# Fitting a nanobody to a LexA-type domain

A tryptophan in a loop near the end of the chain marks this binding site, which also takes in helices bearing aromatic and other hydrophobic side chains. The target is a LexA repressor DNA-binding domain-containing protein from Hyphomicrobiales.

Target sequence: MSQKSGTARPTGSHRFTQKQGQYLAFIHVYAHMFHQPPAEADMQRHFRVSPPSVHQMVLGLERDGLISRLPGVARSIAILVPPDELPILEWLNIDPS

Starting nanobody: QVQLVESGGGLVQPGGSLRLSCAASGFTLSGYNVLYVGWFRQAPGQGLEAVAAIFIASGTAYYADSVKGRFTISRDNSKNTLYLQMNSLRAEDTAVYYCAAGLRLRTSSRRYTEYWGQGTLVTVSS

The two are predicted to dock like this:
């Protein structure tokens, strides 16, 4: 998926990569269950990635207008994409055979 | 027909332990259509609180801050059963405990449905 720089899409026509979509889906389901957003560490554990990788993803989601957050405040992420536009959280690619 | 049936609740002294079980039928706990399975609780006069959940895609467990280090969620896929081991119980753990699962709708790539058990009462006497 490619996206032109500096162009914003209208509400209800959000573009995000497959990987971005999986992060949004996780944030949505986690927040639905626990009534607060996940911390970055919760995402590190789910996606099995390093702290810098999660942080770069969060900054990218914010830059692309897909989330808002309060810098330096844990669990402050809010999804800006309508829930009916989010993908379903998929299994990680760990197929044994 | 999806069903979740809790058992194992009862009266226990503070500091004691209980193990709750949730037998699932109509779906497989480890199935590709399962997003999460978990335990929720509701004390009298309070709202519903998530206690612990497993995100099936990653197999990772998450806990409410109030139970971390004391409660352990687990599953036995051969018995299609979810468990909650509750140790070091406190009076504030008194609640009806519900088993829940989020399953993807077979007709939608973006929606899921939540299924709930009937609940099992845990009373921690002080």
């Amino acid at each position: 998926m490619s996206q032109k720089s500096g162009t914003a899409r209208p509400t209800g026509s959000h573009r995000f990569t497959q990987k971005q979509g999986q992060y949004l889906a996780f944030i949505h389901v986690y927040a639905h269950m626990f009534h607060q957003p996940p911390a970055e560490a919760d995402m590190q554990r789910h996606f099995r990635v390093s702290p810098p990788s999660v942080h770069q993803m969060v900054l990218g989601l914010e830059r692309d207008g897909l989330i808002s957050r309060l810098p330096g405040v844990a669990r402050s992420i809010a999804i800006l994409v309508p829930p009916d536009e989010l993908p379903i959280l998929e299994w990680l690619n760990i197929d044994p055979s | 027909q999806v069903q979740l049936v809790e058992s194992g609740g009862g009266l226990v002294q503070p500091g004691g332990s209980l193990r709750l079980s949730c037998a699932a039928s109509g779906f497989t706990l480890s199935g590709y259509n399962v997003l999460y399975v978990g335990w929720f609780r509701q004390a009298p006069g309070q709202g519903l609180e998530a206690v612990a959940a497993i995100f099936i895609a990653s197999g990772t467990a998450y806990y409410a801050d109030s139970v971390k280090g004391r409660f352990t969620i687990s599953r036995d896929n051969s018995k299609n059963t979810l468990y909650l081991q509750m140790n070091s119980l406190r009076a504030e753990d008194t609640a009806v405990y519900y088993c829940a699962a989020g399953l993807r709708l077979r007709t939608s790539s973006r929606r899921y449905t939540e299924y709930w058990g009937q609940g099992t009462l845990v009373t921690v006497s002080s």

Nothing here was measured: structures and binding outcomes alike come from a model. Residues are numbered sequentially along each chain, not by an antibody scheme. Each candidate is made from the best design so far, called the reference, and compared with it.

## 1. Ser58→Gln

Ser58, in the binder's CDR2 loop, touches and hydrogen-bonds to target His46, while its backbone bonds to target Arg48. Can a longer polar side chain, glutamine, do the same job?

Predicted affinity falls sharply. The model cannot place this candidate reliably, so crowding near His46 is only a possible explanation.

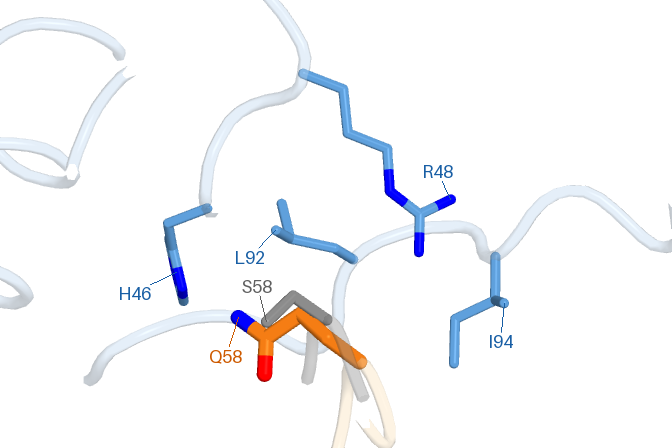
Ser58→Gln, with the old side chain in gray, the new one in orange, and target His46, Arg48, Leu92 and Ile94 in blue. In every panel, a dashed line is a polar contact in that particular model; only those that persist from model to model count as bonds in the text.

## 2. Ala61→Arg

Ala61 of CDR2 meets the target through a backbone hydrogen bond to Arg45. Does it matter if its side chain becomes arginine?

By the model, the candidate is far less likely to bind. No dependable pose emerges, though a bulky positive group might be unwelcome near the target's own arginine.

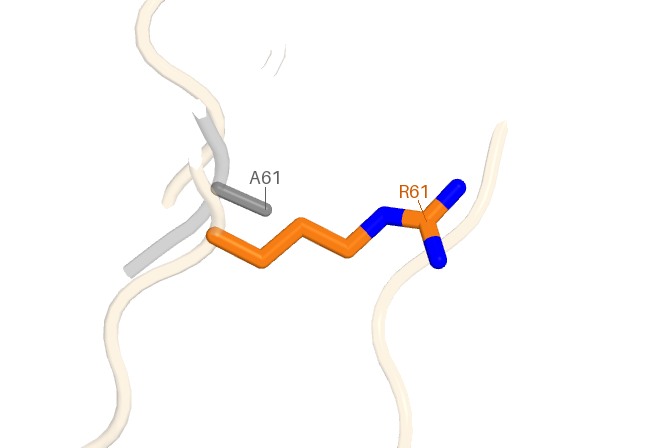
Ala61→Arg, with no target residue near enough to be drawn.

## 3. Thr60→Ile

Thr60 of CDR2 rests against target Arg45. How does isoleucine, larger and wholly nonpolar, fare there?

Predicted affinity is lower. The binding geometry is uncertain, but the extra length may be hard to accommodate.

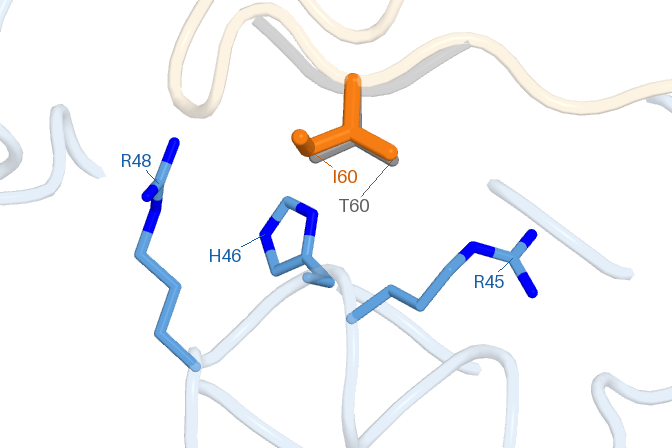
Thr60→Ile beside target Arg45, His46 and Arg48.

## 4. Tyr36→Val

In CDR1, Tyr36 lies against target Val29 and Met33. What happens when its ring gives way to valine?

Predicted affinity is about the same, and the reference stays. Valine still reaches Met33 but not Val29, suggesting that the lost contact contributes little.

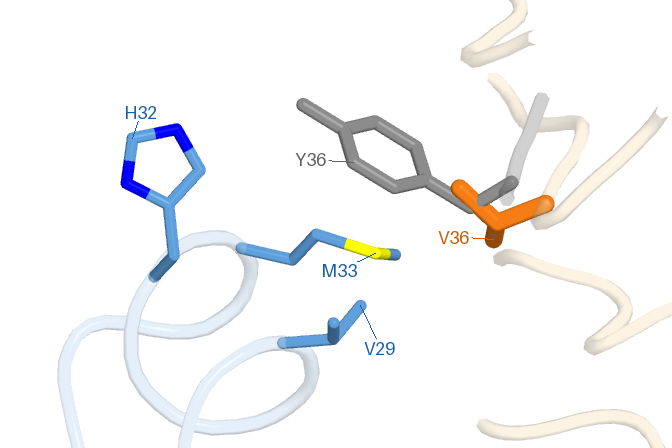
Tyr36→Val with target Val29, His32 and Met33.

## 5. Gly31→Met/Phe55→Val

Gly31 of CDR1 grazes target Trp91, while Phe55 of CDR2 nestles among target Phe26, Val29, Tyr30, Met33, His46 and Leu89. What comes of enlarging the first to methionine and shrinking the second to valine?

The pair is predicted to destabilize the complex greatly, and no trustworthy arrangement is found. Valine may fill too little of the hydrophobic patch, or CDR1 may need glycine's flexibility; the effects cannot be separated.

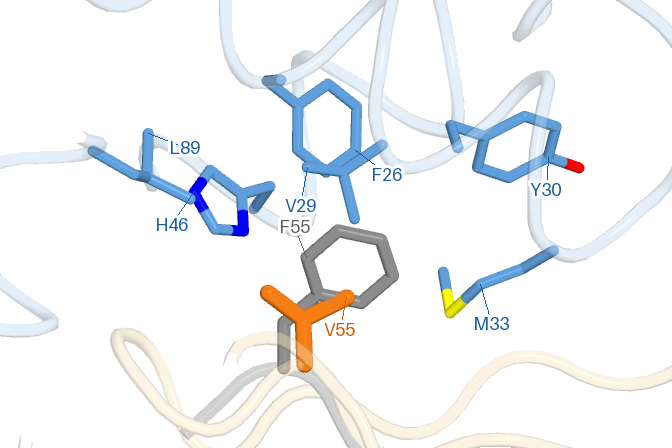
Phe55→Val among target Phe26, Val29, Tyr30, Met33, His46 and Leu89.

## 6. Arg104→Tyr

Arg104 of CDR3 leans on target Ile88 and forms a salt bridge with target Glu90. What does an uncharged tyrosine do in its place?

Predicted affinity rises greatly, and this candidate becomes the reference. Tyr104 keeps the Ile88 contact and hydrogen-bonds to the backbone of target Leu89. Elsewhere, binder Leu35 gains contact with target Val29 and Leu89, while binder Tyr36 leaves Val29. A rigid ring with a polar tip plausibly suits this hydrophobic loop better than a flexible charge, since salt bridges exposed to water often contribute little.

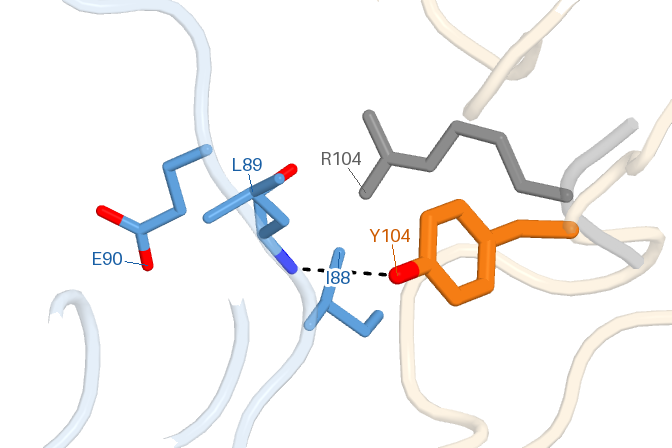
Arg104→Tyr alongside target Ile88, Leu89 and Glu90.

## 7. Phe55→Met/Ser109→Asn

Binder Phe55 still occupies the patch around target Phe26 and Met33, and Ser109 of CDR3 just brushes target Ile88. Can methionine and asparagine stand in for them?

This candidate is much less likely to bind, by the model, and its contacts cannot be read with confidence. Flexible methionine may be costly to hold in place, but the asparagine could also be responsible.

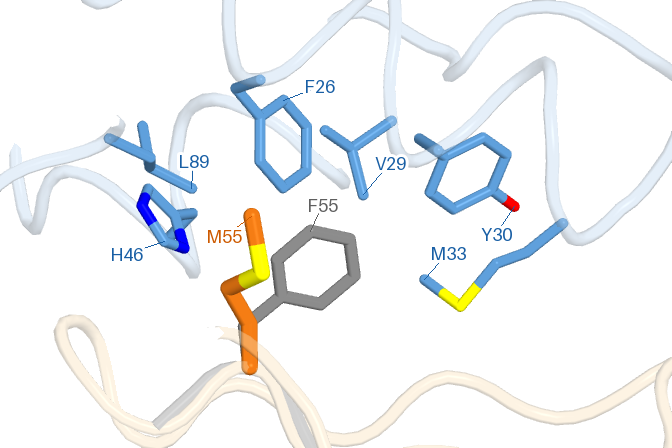
Phe55→Met, overlaid on the reference pose, with target Phe26, Val29, Tyr30, Met33, His46 and Leu89.

## 8. Ala57→Ser/Tyr62→Glu

In CDR2, Ala57 touches target Trp91. Binder Tyr62 sits against target Phe26, Tyr30, Phe34, Asp42 and Arg45, and hydrogen-bonds to the backbones of Asp42 and His46. How do serine and glutamate compare?

Predicted affinity falls. Ser57 keeps the Trp91 contact and adds a backbone-to-backbone hydrogen bond with target Leu92. Glu62 retains Tyr30 and Phe34 and forms a salt bridge with Arg45, but loses Phe26 and tyrosine's hydrogen bonds, and brings its negative charge near Asp42. Those costs probably outweigh the new bridge.

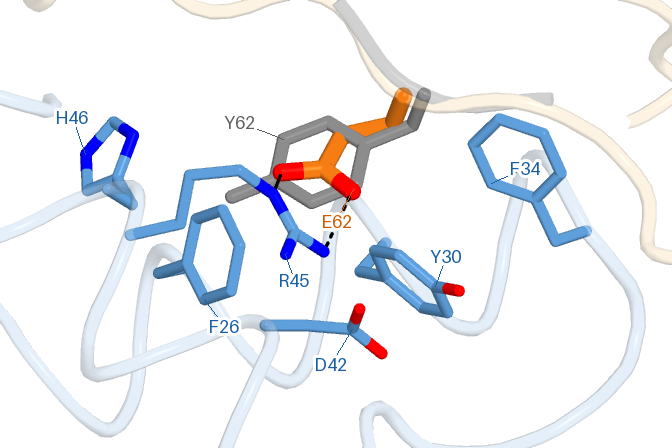
Tyr62→Glu among target Phe26, Tyr30, Phe34, Asp42, Arg45 and His46.

## 9. Ala57→Ser

What if binder Ala57, next to target Trp91, becomes serine on its own?

Predicted affinity hardly moves, so alanine stays. The backbone bond to target Leu92 appears again, and binder Glu114 gains contact with target His32, without evident benefit. This points to Tyr62→Glu as the cause of the previous candidate's loss.

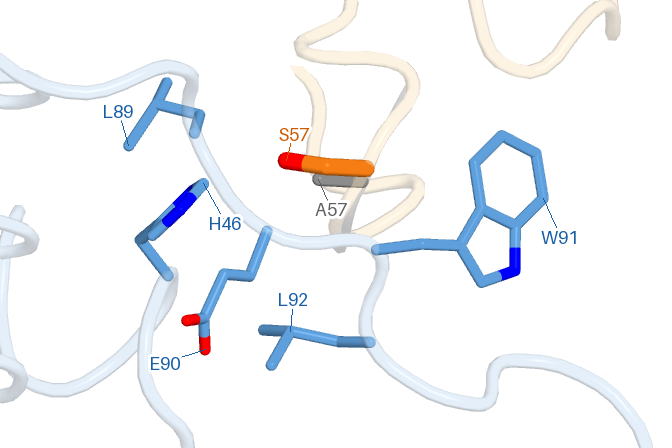
Ala57→Ser near target His46, Leu89, Glu90, Trp91 and Leu92.

## 10. Ser58→Thr

Binder Ser58 hydrogen-bonds to target His46 and, through its backbone, to Arg48. What is the effect of threonine, which keeps the hydroxyl and adds a methyl group?

The substitution is predicted to destabilize the complex severely. The hydrogen bonds survive, and Thr58 even gains contact with target Leu92, so the contacts do not explain the loss. Branching might strain the loop.

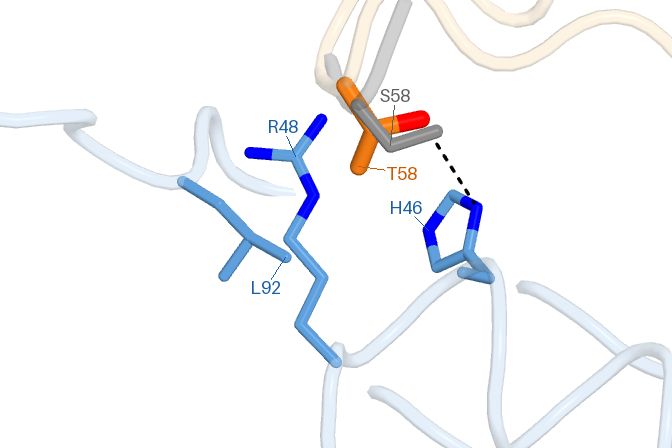
Ser58→Thr with target His46, Arg48 and Leu92.

## 11. Ser58→Gly

Glycine removes the side chain that binder Ser58 presents to target His46. How does the complex respond?

Predicted affinity is far lower, and the model settles on no clear pose. With glutamine, threonine and glycine all disfavored, this position seems to need both serine's small size and its hydroxyl.

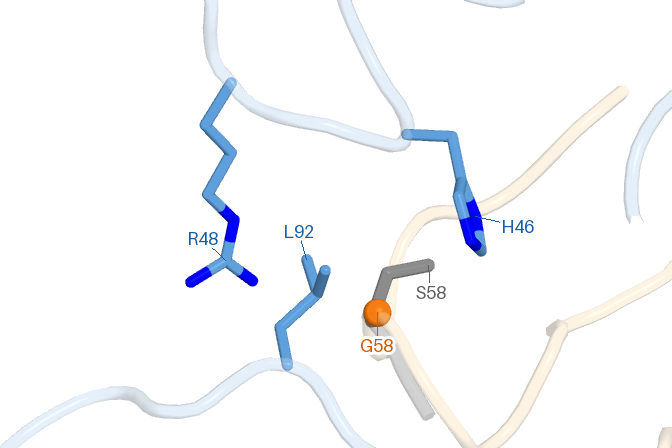
Ser58→Gly beside target His46, Arg48 and Leu92.

## 12. Ala57→Ser/Ser108→Thr

Binder Ala57 contacts target Trp91, and Ser108 of CDR3 only skims target Ile88. Does serine at the first make a difference when paired with threonine at the second?

By the model, the candidate is about as likely to bind as the reference, and neither substitution is kept. Ser57 again bonds through its backbone to target Leu92. Thr108 makes no lasting contact, which suggests a peripheral position.

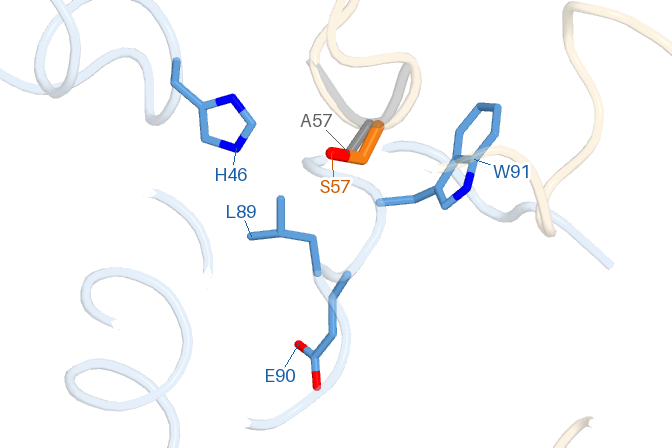
Ala57→Ser with target His46, Leu89, Glu90 and Trp91.

## 13. Thr60→Val

Binder Thr60 lies against target Arg45. What follows when valine swaps its hydroxyl for a methyl group?

Predicted affinity is higher, and Val60 joins Tyr104 in the reference. The partner is still Arg45. A nonpolar group may suit the hydrocarbon stretch of that arginine, provided it stays threonine-sized, which would also account for the loss with isoleucine.

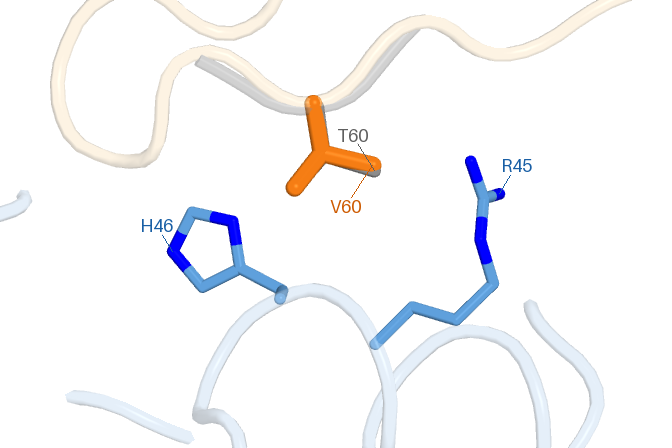
Thr60→Val next to target Arg45 and His46.

## 14. Gly102→Val

Gly102 of CDR3 has no persistent contact with the target. What does valine bring here?

Predicted affinity falls steeply. Valine does not engage the target either; binder Ala53 loses target Phe34, while binder Tyr36 regains target Val29. The effect is probably indirect, with glycine allowing a loop shape that a branched side chain disturbs.

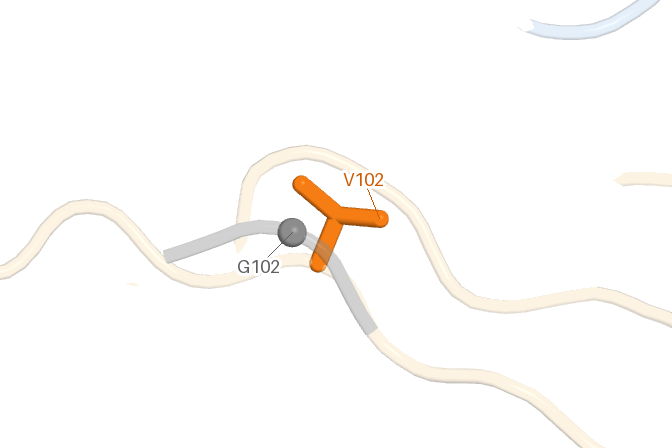
Gly102→Val, with no target residue within drawing range.

## 15. Phe55→Ile/Ile56→Met

Binder Phe55 spans target Phe26, Val29, Tyr30, Met33, His46 and Leu89, and its neighbor Ile56 touches target Trp91. How do isoleucine and methionine, respectively, serve?

Together they are predicted to stabilize the complex, and both enter the reference. Ile55 reaches only Phe26 and Met33, and Met56 stays on Trp91. Binder Ala57 shifts from Trp91 to Leu89, and binder Tyr112 gains a hydrogen bond to target His28. The nanobody may be seated better overall. Isoleucine is larger than valine and stiffer than methionine, which could matter at position 55, but neither substitution can be credited alone.

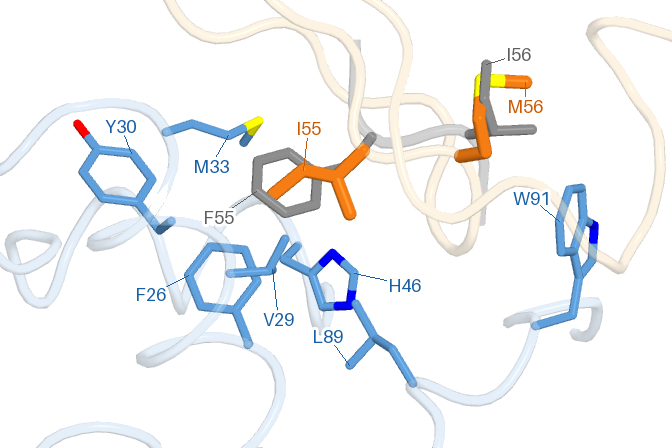
Phe55→Ile/Ile56→Met with target Phe26, Val29, Tyr30, Met33, His46, Leu89 and Trp91.

## 16. Tyr112→Leu

Tyr112 of CDR3 hydrogen-bonds to target His28 and rests on target His32. Can leucine take over?

Predicted affinity is lower, so tyrosine stays. Leucine cannot bond to His28 and scarcely reaches His32. Binder Tyr104 also loses its bond to target Leu89, although binder Arg110 gains contact with target Ile88. The ring and hydroxyl of Tyr112 probably help hold CDR3 in position.

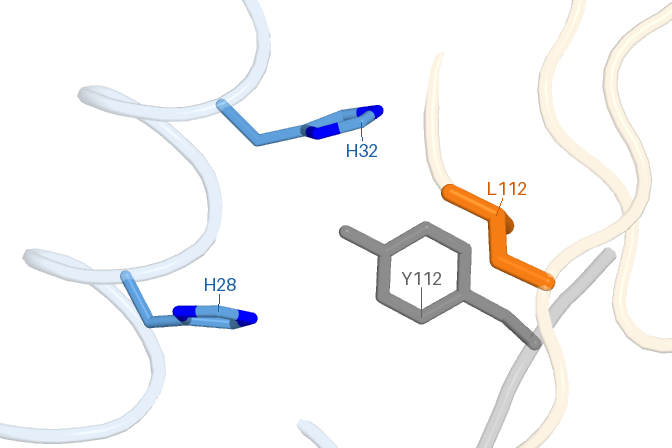
Tyr112→Leu beside target His28 and His32.

## What this target wants

The best design is candidate 15, which carries Phe55→Ile/Ile56→Met/Thr60→Val/Arg104→Tyr. Its predicted affinity is far higher than the starting nanobody's, and its interface is modelled with confidence.

Final sequence: QVQLVESGGGLVQPGGSLRLSCAASGFTLSGYNVLYVGWFRQAPGQGLEAVAAIIMASGVAYYADSVKGRFTISRDNSKNTLYLQMNSLRAEDTAVYYCAAGLYLRTSSRRYTEYWGQGTLVTVSS

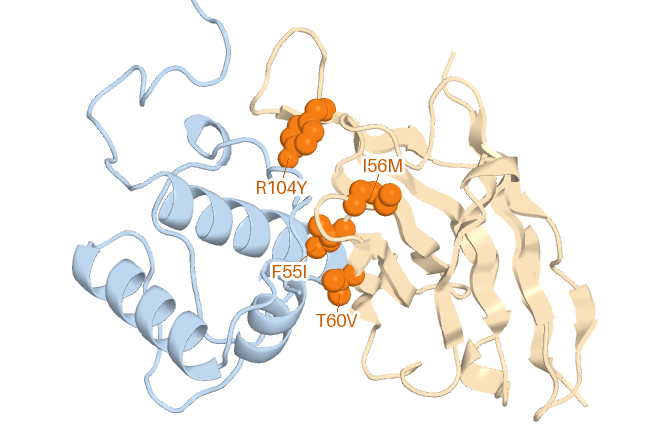
The whole final complex, with the target in pale blue, the binder in pale orange, and side chains that differ from the start as orange spheres.

The predictions favor a closely fitted CDR2. Tyr62 lies against the target's aromatic Phe26, Tyr30 and Phe34, Ser58 offers a small hydroxyl to target His46, and compact, nonpolar Val60 meets target Arg45. Hydrophobic Ile55 and Met56 are favored as a pair, the first on target Phe26 and Met33 and the second on target Trp91.

In CDR3, the predictions favor tyrosines that combine packing with hydrogen bonding: Tyr104 at target Ile88 and Leu89, and Tyr112 at target His28 and His32. Binder positions 36, 57 and 108 tolerate the substitutions tried, without gain.

They argue against glutamate at binder position 62, near target Asp42, and against arginine at 61, isoleucine at 60, valine at 102 and every replacement tried for Ser58. On this surface, the model appears to reward side chains of fitting size and shape more than salt bridges or extra contacts.